Designing a nanobody against a bacterial head-tail adaptor protein

The target is a head-tail adaptor protein from bacteria, or possibly one domain of it: MKTAIRAGQLKHVGVIKEASYTITGQPGDYITLFSSRFGIDKEAVSKVDEENNTGNKKSLSLFARYNNKIQNGQALFIFGNLYKISELDNEGFENRRLNLTITQI

The binder is a nanobody of 119 residues, and it starts as: QVQLVESGGGLVQAGGSLRLSCAASGSTSNIDSMGWYRQAPGKQRELVAAINTGGSVLYADSVKGRFTISRDNAKNTVYLQMNSLKPGDTAVYYCNLFQLAPEGVDEYWGQGTQVTVSS

Predicted starting complex, target first:
């Protein structure tokens, strides 16, 4: 097993959401599917801090235990903001660790 | 501390209609989305339809145009109008609900109601 996740590393709760539609078929708000726990890569946190961000940051790198219900194109509400999941990486294709790139909407 | 009670299931001929209801009771503040799932024997539970407080909806492809989800926020009740029913719609239908919580959402499920569509 290449990279194990300890429970203490998954500190942050996020809510996974799916795209929805109005009754006329126009894009609607996202609809909650489930919640899960996520960790932040220390390197990614340092990058965010170095941007000296005023809330304009574009993306974050997270990790989680593998979950096949987490998919590209879904939204993630976490850290008080709504993000789109832009990249998913099933590390080593082993179904153990999922790496995510999320981009603020 | 939320209880969900489904009703409206039963036996119906193909082409017929049923309306399912699901009422939430208990500590019902901060309800987010509500939805319907179904499970046929030998199959995994699948999403049928979901609706948020603002009325945006999500349908499974297999039911689009035939089923309509709606919601009465004042009564914390969600409905599923099922028209043009087919034998393949036979399943136990479960209501679910998400409630906002400090650590994401809490998820609640009803007991299920049987829908049987005869040919």
């Amino acid at each position: 097993m290449k990279t194990a996740i300890r429970a203490g590393q998954l500190k942050h709760v996020g809510v996974i959401k799916e795209a929805s539609y109005t009754i006329t078929g126009q894009p609607g708000d996202y609809i909650t599917l489930f919640s899960s726990r996520f960790g932040i890569d220390k390197e990614a946190v340092s990058k965010v801090d170095e941007e000296n961000n005023t809330g304009n940051k574009k993306s974050l790198s997270l990790f989680a235990r593998y979950n096949n219900k987490i998919q590209n194109g879904q939204a993630l509400f976490i850290f008080g903001n709504l993000y789109k999941i832009s990249e998913l990486d099933n590390e080593g294709f082993e179904n153990r660790r999922l790496n995510l790139t999320i981009t603020q909407i | 501390q939320v209880q969900l009670v489904e009703s409206g299931g039963g036996l119906v001929q193909a082409g017929g209609s049923l309306r399912l209801s699901c009422a939430a009771s208990g500590s019902t503040s901060n309800i987010d989305s509500m939805g319907w799932y179904r499970q046929a024997p030998g199959k995994q539970r699948e999403l049928v339809a979901a609706i948020n407080t603002g009325g945006s909806v999500l349908y499974a492809d297999s039911v689009k145009g035939r089923f309509t989800i709606s919601r009465d926020n004042a009564k914390n009740t969600v409905y599923l109008q099922m028209n043009s029913l087919k034998p393949g719609d036979t399943a136990v239908y479960y209501c679910n609900l998400f409630q906002l919580a400090p650590e994401g959402v809490d998820e609640y499920w009803g007991q299920g109601t049987q829908v049987t569509v005869s040919s």

Nothing here comes from a binding experiment: the structures and the outcomes are all predictions. Residues are numbered sequentially along each chain, with no antibody numbering scheme.

The site lies mostly on the target's strands: Val13, Val15, Glu18 to Tyr21, and Gly28 to Ser35, with Thr22, Asn68 and Lys69 in loops. At the start, the binder's CDR1 offers Asp32, which hydrogen-bonds to target Thr32. In CDR2, Asn52 rests on target Ile31, Ser56 meets target Gly28 and the backbone of Asp29, Val57 pairs its backbone with that of target Tyr21, and Leu58 lies against target Glu18. In CDR3, Phe98 covers target Thr32, Leu33 and Phe34, while Val105 sits on target Val15. Each round edits the running best and is compared with it.

Round 1. We begin with E103M in CDR3, and predicted affinity is essentially unchanged. The glutamate only grazes target Val13, and the methionine does the same. Trading a charge for a hydrophobic chain probably achieves little with so little surface in contact. The starting design remains the running best.

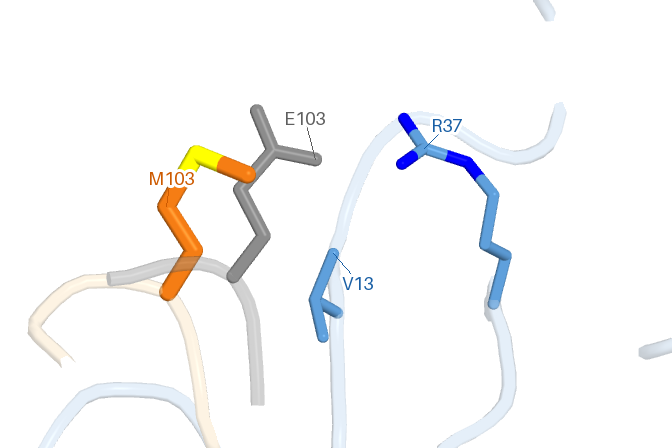
E103M beside target Val13 and Arg37, with the old side chain in gray, the new one in orange and target residues in blue. Only one of the repeated predictions is pictured each time, with dashes for its possible hydrogen bonds; the description keeps to bonds found in a majority of the models.

Round 2. D32H+S56T+F98M+E103Y changes all three CDRs, and the result is far inferior by the score. Binder Asp32, Ser56 and Phe98 all engage the target stretch from Gly28 to Phe34, while Glu103 is peripheral. The variant cannot be placed on the target with confidence, so we have no new contacts to read and cannot blame any one substitution. None is kept.

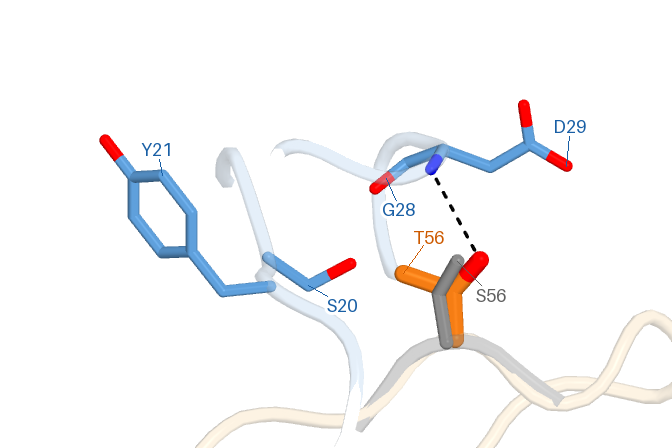
S56T with target Ser20, Tyr21, Gly28 and Asp29.

Round 3. With F98V alone, in CDR3, predicted affinity falls sharply. The phenylalanine ring spans target Thr32, Leu33 and Phe34, whereas the valine variant has no reliable binding geometry. Lost packing or an altered loop shape may contribute, but the contacts cannot settle it. Phe98 stays.

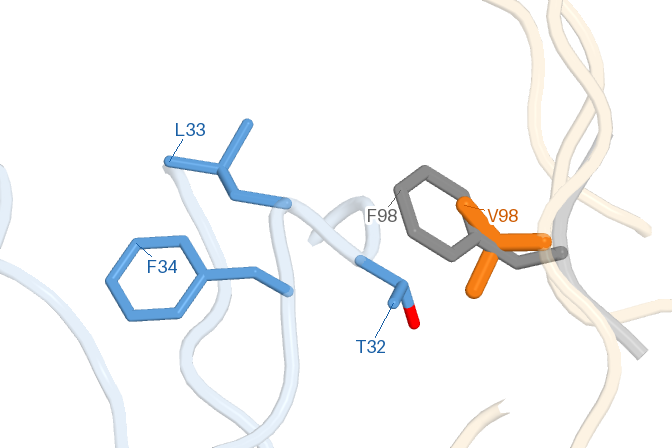
F98V, laid onto the earlier design's pose, with target Thr32, Leu33 and Phe34.

Round 4. Next is L100D, also in CDR3, and it is superior by the score. Neither leucine nor aspartate keeps a lasting contact with the target, so the interface does not explain the gain. Perhaps a charged group suits a solvent-facing position, or favors a useful loop shape. L100D enters the running best.

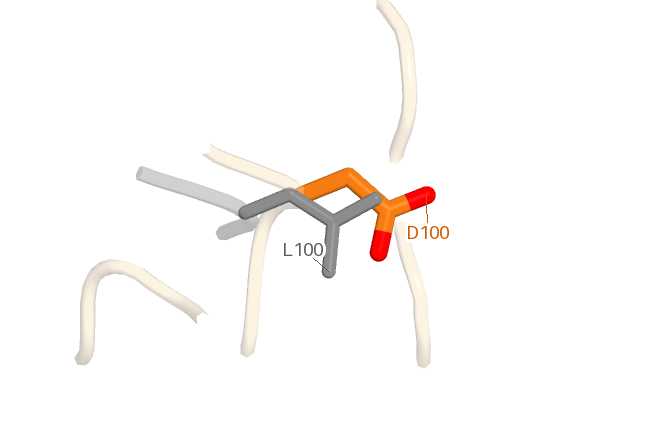
L100D, with no target residue near enough to be drawn.

Round 5. S56L+V57W+L58R+G104Y puts larger side chains into CDR2 and CDR3, and predicted affinity falls a long way. Beforehand, binder Ser56 and Val57 hydrogen-bond to the backbone of target Asp29 and Tyr21, Leu58 meets target Glu18, and Gly104 brushes target Val15. Afterward there is no dependable placement. The added bulk may prevent the backbones from approaching, though we cannot separate the substitutions. All are dropped.

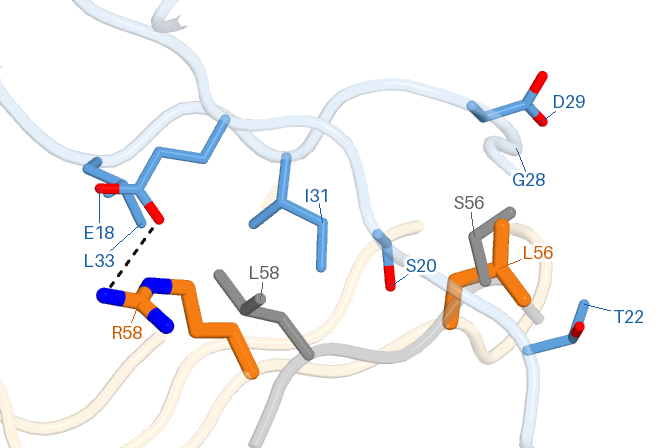
S56L+L58R among target residues including Glu18, Ser20, Gly28 and Asp29.

Round 6. L58Y, in CDR2, is inferior by the score. Tyrosine lies against target Glu18 just as leucine does, so the ring and its hydroxyl find no new partner. The contacts leave the loss unexplained, although an aliphatic chain may simply fit better along the glutamate's methylene groups. We keep Leu58.

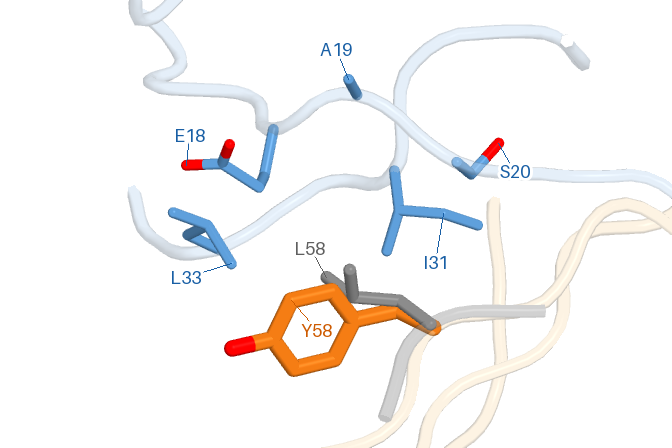
L58Y with target Glu18, Ala19, Ser20, Ile31 and Leu33.

Round 7. N52H, again in CDR2, leaves the score about level. In the running best, the asparagine only skims target Asp29 and Ile31; histidine presses against both and hydrogen-bonds to Asp29. Elsewhere, binder Asp32 gains a salt bridge to target Lys17, Ala50 reaches target Ile31, and Ser56 hydrogen-bonds to target Ser20. Notice that a richer set of contacts need not raise predicted affinity. The running best is unchanged.

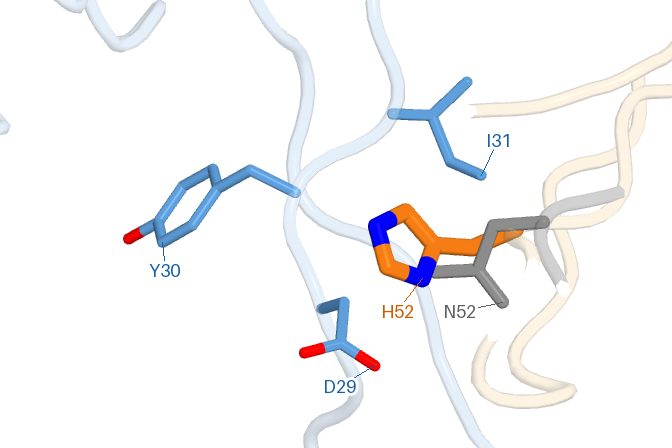
N52H with target Asp29, Tyr30 and Ile31.

Round 8. Back in CDR3, V105F makes predicted affinity fall steeply. Valine sits on target Val15, and phenylalanine extends across Val15, Thr32, Phe34 and Ser35. An aromatic ring looks a reasonable match for this partly hydrophobic patch, but making room for it may strain the loop or shift the binder. Val105 is retained.

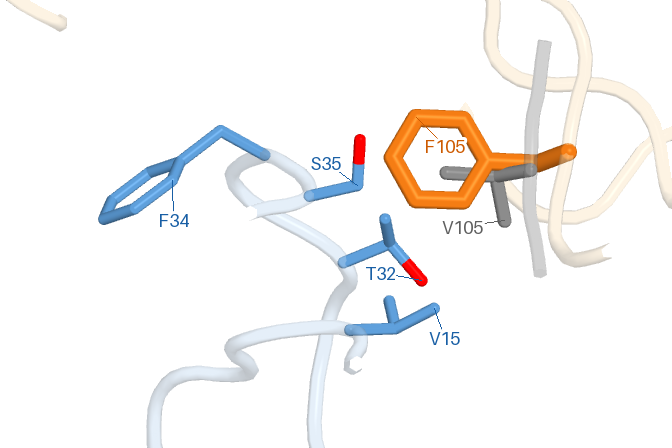
V105F with target Val15, Thr32, Phe34 and Ser35.

Round 9. Its neighbor changes next, with G104N, and this design is far inferior by the score. Glycine makes only glancing contact with target Val15, while asparagine settles against target Val13. That alone does not explain so large a loss. Glycine allows turns that are costly for most residues, and CDR3 may depend on that freedom. Gly104 stays.

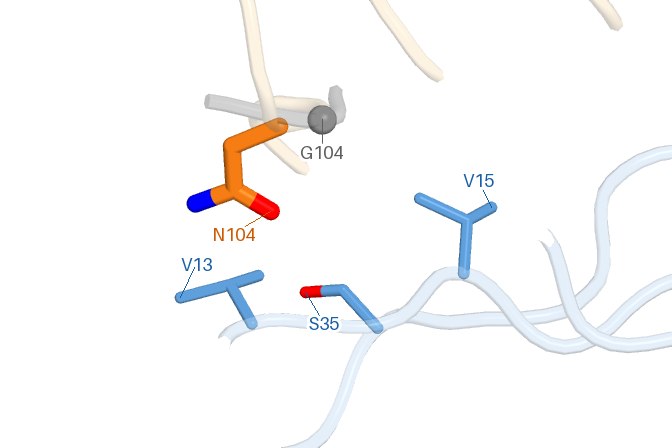
G104N with target Val13, Val15 and Ser35.

Round 10. D32E lengthens an acidic side chain in CDR1, and predicted affinity falls. Glutamate keeps the hydrogen bond to target Thr32 and adds a salt bridge with target Lys17. However, binder Ser56 loses its bond to the backbone of target Asp29. A local gain may therefore come at the expense of how CDR2 is seated. We stay with Asp32.

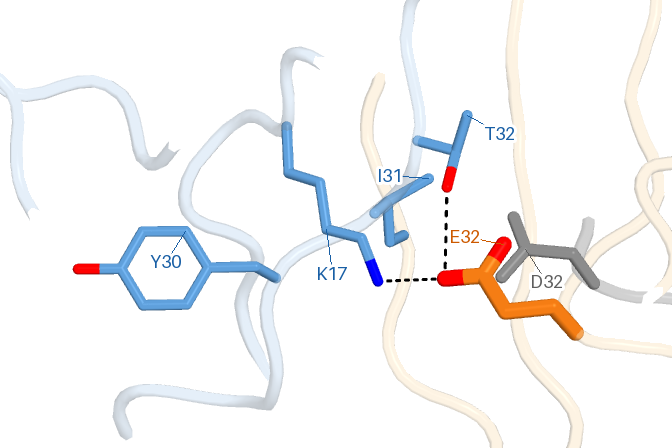
D32E with target Lys17, Tyr30, Ile31 and Thr32.

Round 11. V57A trims a CDR2 side chain and proves inferior by the score. The backbone hydrogen bond with target Tyr21 disappears, and alanine merely brushes target Ile31. Binder Ser33 and Asn52 gain bonds to the backbone of target Thr32 and Tyr30, and Leu58 reaches target Ile31, but these do not compensate. Valine favors an extended conformation, so it plausibly holds its own backbone in position for pairing. It remains in place.

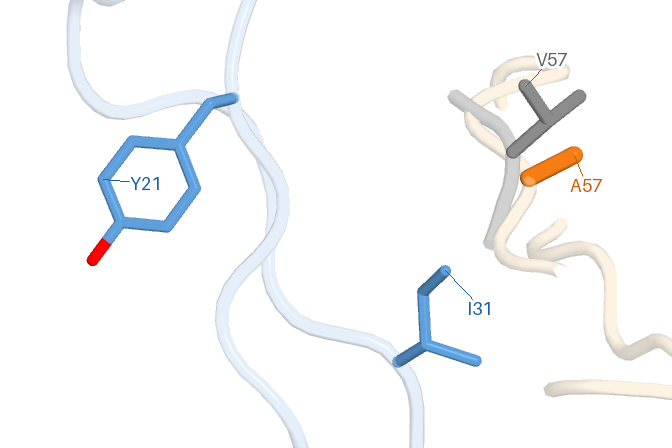
V57A with target Tyr21 and Ile31.

Round 12. With F98I in CDR3, predicted affinity rises. Isoleucine keeps contact with target Thr32 and Leu33 but gives up Phe34. Binder Asp32 now nestles against target Thr32, Ser33 hydrogen-bonds to that residue's backbone, and Glu103 forms a salt bridge with target Arg37, while Val105 leaves target Val15. Removing the ring may let CDR1 settle closer. Since valine at position 98 fares so poorly, smaller size cannot be the whole reason. The running best now carries F98I+L100D.

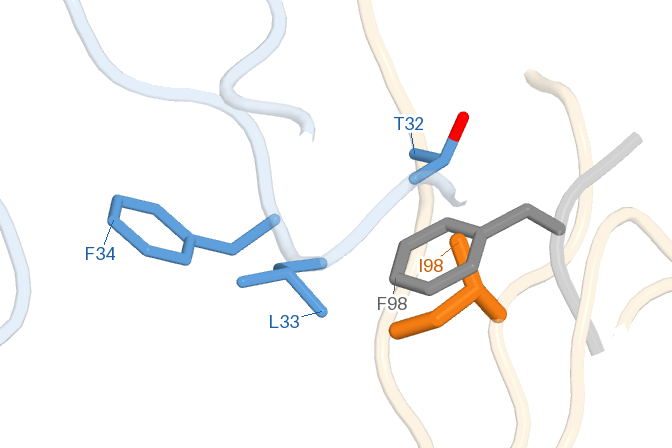
F98I with target Thr32, Leu33 and Phe34.

Round 13. S33N, in CDR1, makes no appreciable difference to the score. Asparagine preserves serine's hydrogen bond to the backbone of target Thr32 and adds contact with target Ile31. Meanwhile binder Asn52 loses its hold on Ile31, and binder Asp32 trades packing against Thr32 for a bond to its backbone. The gains and losses seem to cancel, and the substitution is not adopted.

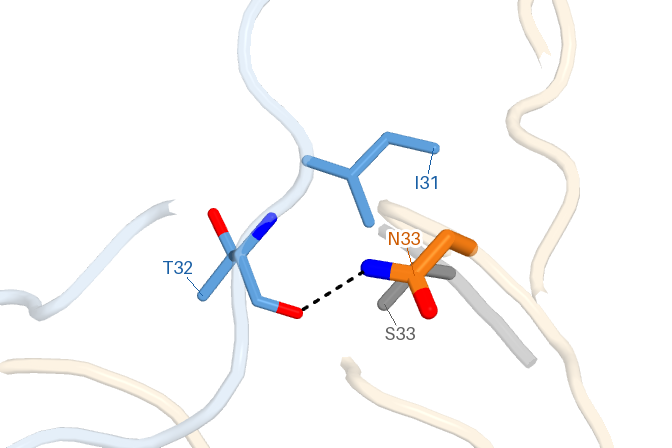
S33N with target Ile31 and Thr32.

Round 14. D32S+S33R+V105I+E107P alters CDR1 and CDR3, and predicted affinity falls drastically. In the running best, binder Asp32 and Ser33 both bond to target Thr32. Val105 lies over target Thr32, Phe34 and Ser35, with a backbone hydrogen bond to Ser35, and Glu107 rests on target Phe34 and forms a salt bridge with Lys69. The variant yields no trustworthy complex. Proline cannot make that salt bridge and arginine may crowd the strand, but no single cause is isolated. The set is discarded.

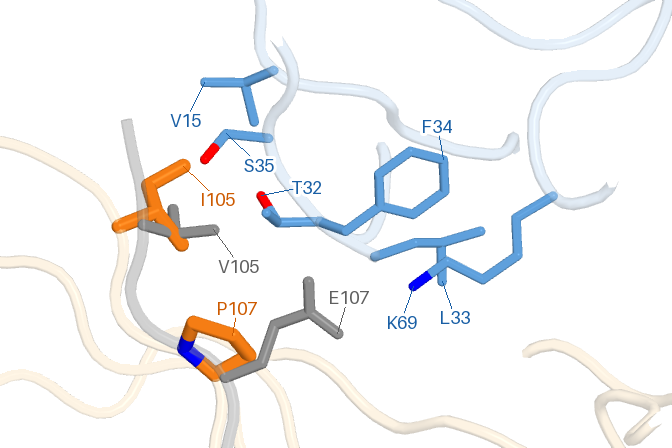
V105I+E107P, laid onto the earlier design's pose, with target residues including Thr32, Phe34, Ser35 and Lys69.

Round 15. S33N+N52H+I98P+E103N changes all three CDRs, and the result is superior by the score. Binder Asn33 keeps the bond to the backbone of target Thr32 and adds packing against Ile31 and Thr32. Position 52 moves from target Ile31 to Asp29, where histidine both packs and hydrogen-bonds. Pro98 retains target Thr32 but not Leu33, and Asn103 gives up the salt bridge to target Arg37, only grazing Val13 and Ser35. Binder Ser56 gains a bond to target Ser20 and contact with Ser20 and Tyr21, while Asp32 lets go of target Thr32. Closer seating of CDR2 and a stiffer CDR3 may outweigh the losses, but this comparison credits only the group. All four substitutions join the running best.

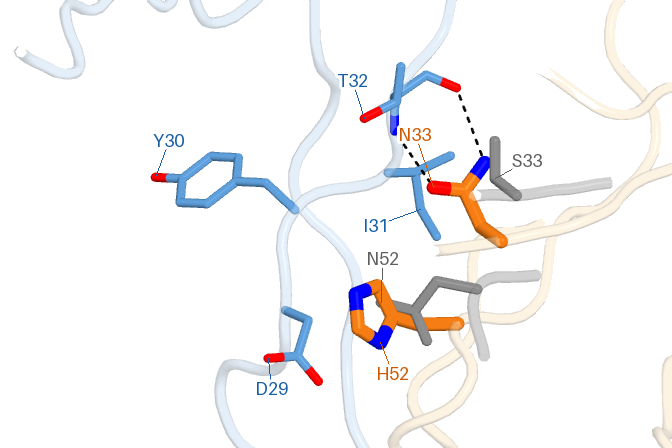
N52H+S33N with target Asp29, Tyr30, Ile31 and Thr32.

Round 16. H52N restores the original CDR2 residue, and predicted affinity falls. Asparagine returns to target Ile31, abandoning the bond and packing with Asp29. Binder Ser56 loses its contacts with target Ser20, and Asn33 its packing against target Thr32, although framework Gln44 gains contact with target Asn68. This isolates a contribution from histidine, whose ring can offer an acidic residue both a hydrogen bond donor and a flat surface. Given the level result in round 7, its value appears to depend on the surrounding substitutions. His52 is kept.

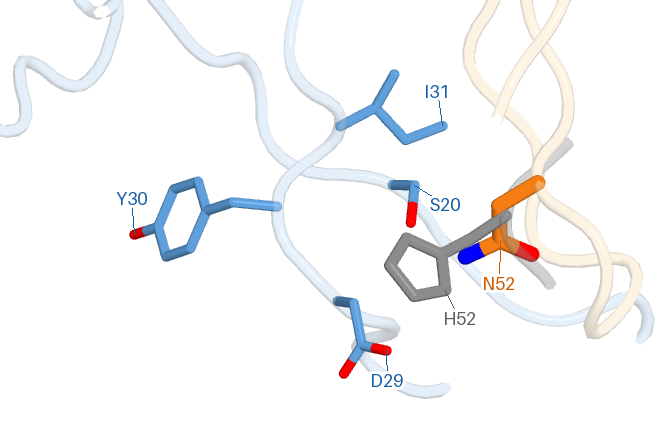
H52N with target Ser20, Asp29, Tyr30 and Ile31.

Round 17. With G54S in CDR2, predicted affinity holds about steady. Glycine hardly reaches target Asp29, whereas the serine hydrogen-bonds to it. At the same time, binder His52 loses its own bond to Asp29, and Ser56 no longer presses against target Ser20. One donor seems simply to replace another, and the running best stands.

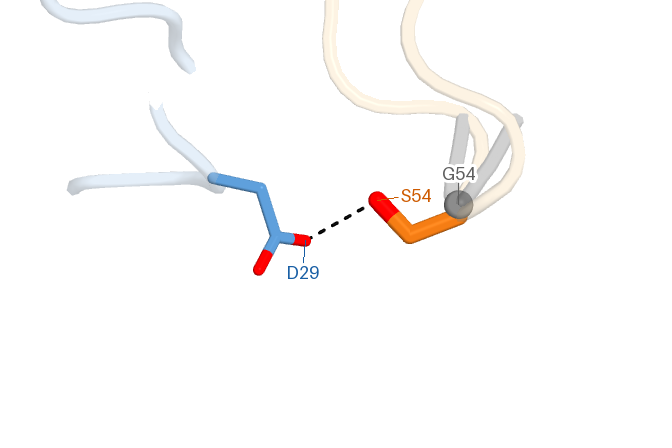
G54S with target Asp29.

The best design overall comes from round 15 and carries S33N+N52H+F98P+L100D+E103N relative to the start. It is far superior to the starting design by the score, and its interface is predicted with confidence.

Its sequence is: QVQLVESGGGLVQAGGSLRLSCAASGSTSNIDNMGWYRQAPGKQRELVAAIHTGGSVLYADSVKGRFTISRDNAKNTVYLQMNSLKPGDTAVYYCNLPQDAPNGVDEYWGQGTQVTVSS

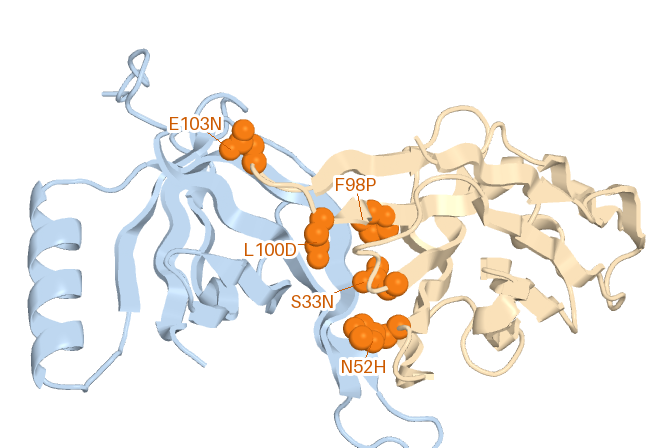
The whole final complex, with the target in pale blue, the binder in pale orange and the side chains that differ from the start as orange spheres.

So what does this target want from a binder? The predictions favor a close fit along its strands, with hydrogen bonds to their backbone. In CDR2, that means a small polar Ser56 between target Ser20 and Asp29, a strand-favoring Val57 paired with target Tyr21, and an aliphatic Leu58 against target Glu18 and Ile31. In the final setting, they also prefer histidine to asparagine at binder position 52, facing target Asp29. In CDR1, either serine or asparagine at position 33 can bond to the backbone of target Thr32.

In CDR3, the predictions favor isoleucine at position 98, or proline with its accompanying substitutions, against target Thr32, but strongly disfavor valine in the starting design. They prefer aspartate to leucine at 100, and they favor keeping Gly104 and a compact Val105 over target Val15, Thr32, Phe34 and Ser35. Binder Glu107 on target Phe34, Ala50 on target Ile31 and framework Gln44 bonded to target Asn68 complete the modelled interface, though none is tested alone.

Finally, the predictions argue against the larger side chains tried singly at binder positions 32, 58, 104 and 105, and against trimming Val57. They also give no reason to chase contacts for their own sake: on this surface, a design can gain a salt bridge while its predicted affinity falls, and lose one while it rises.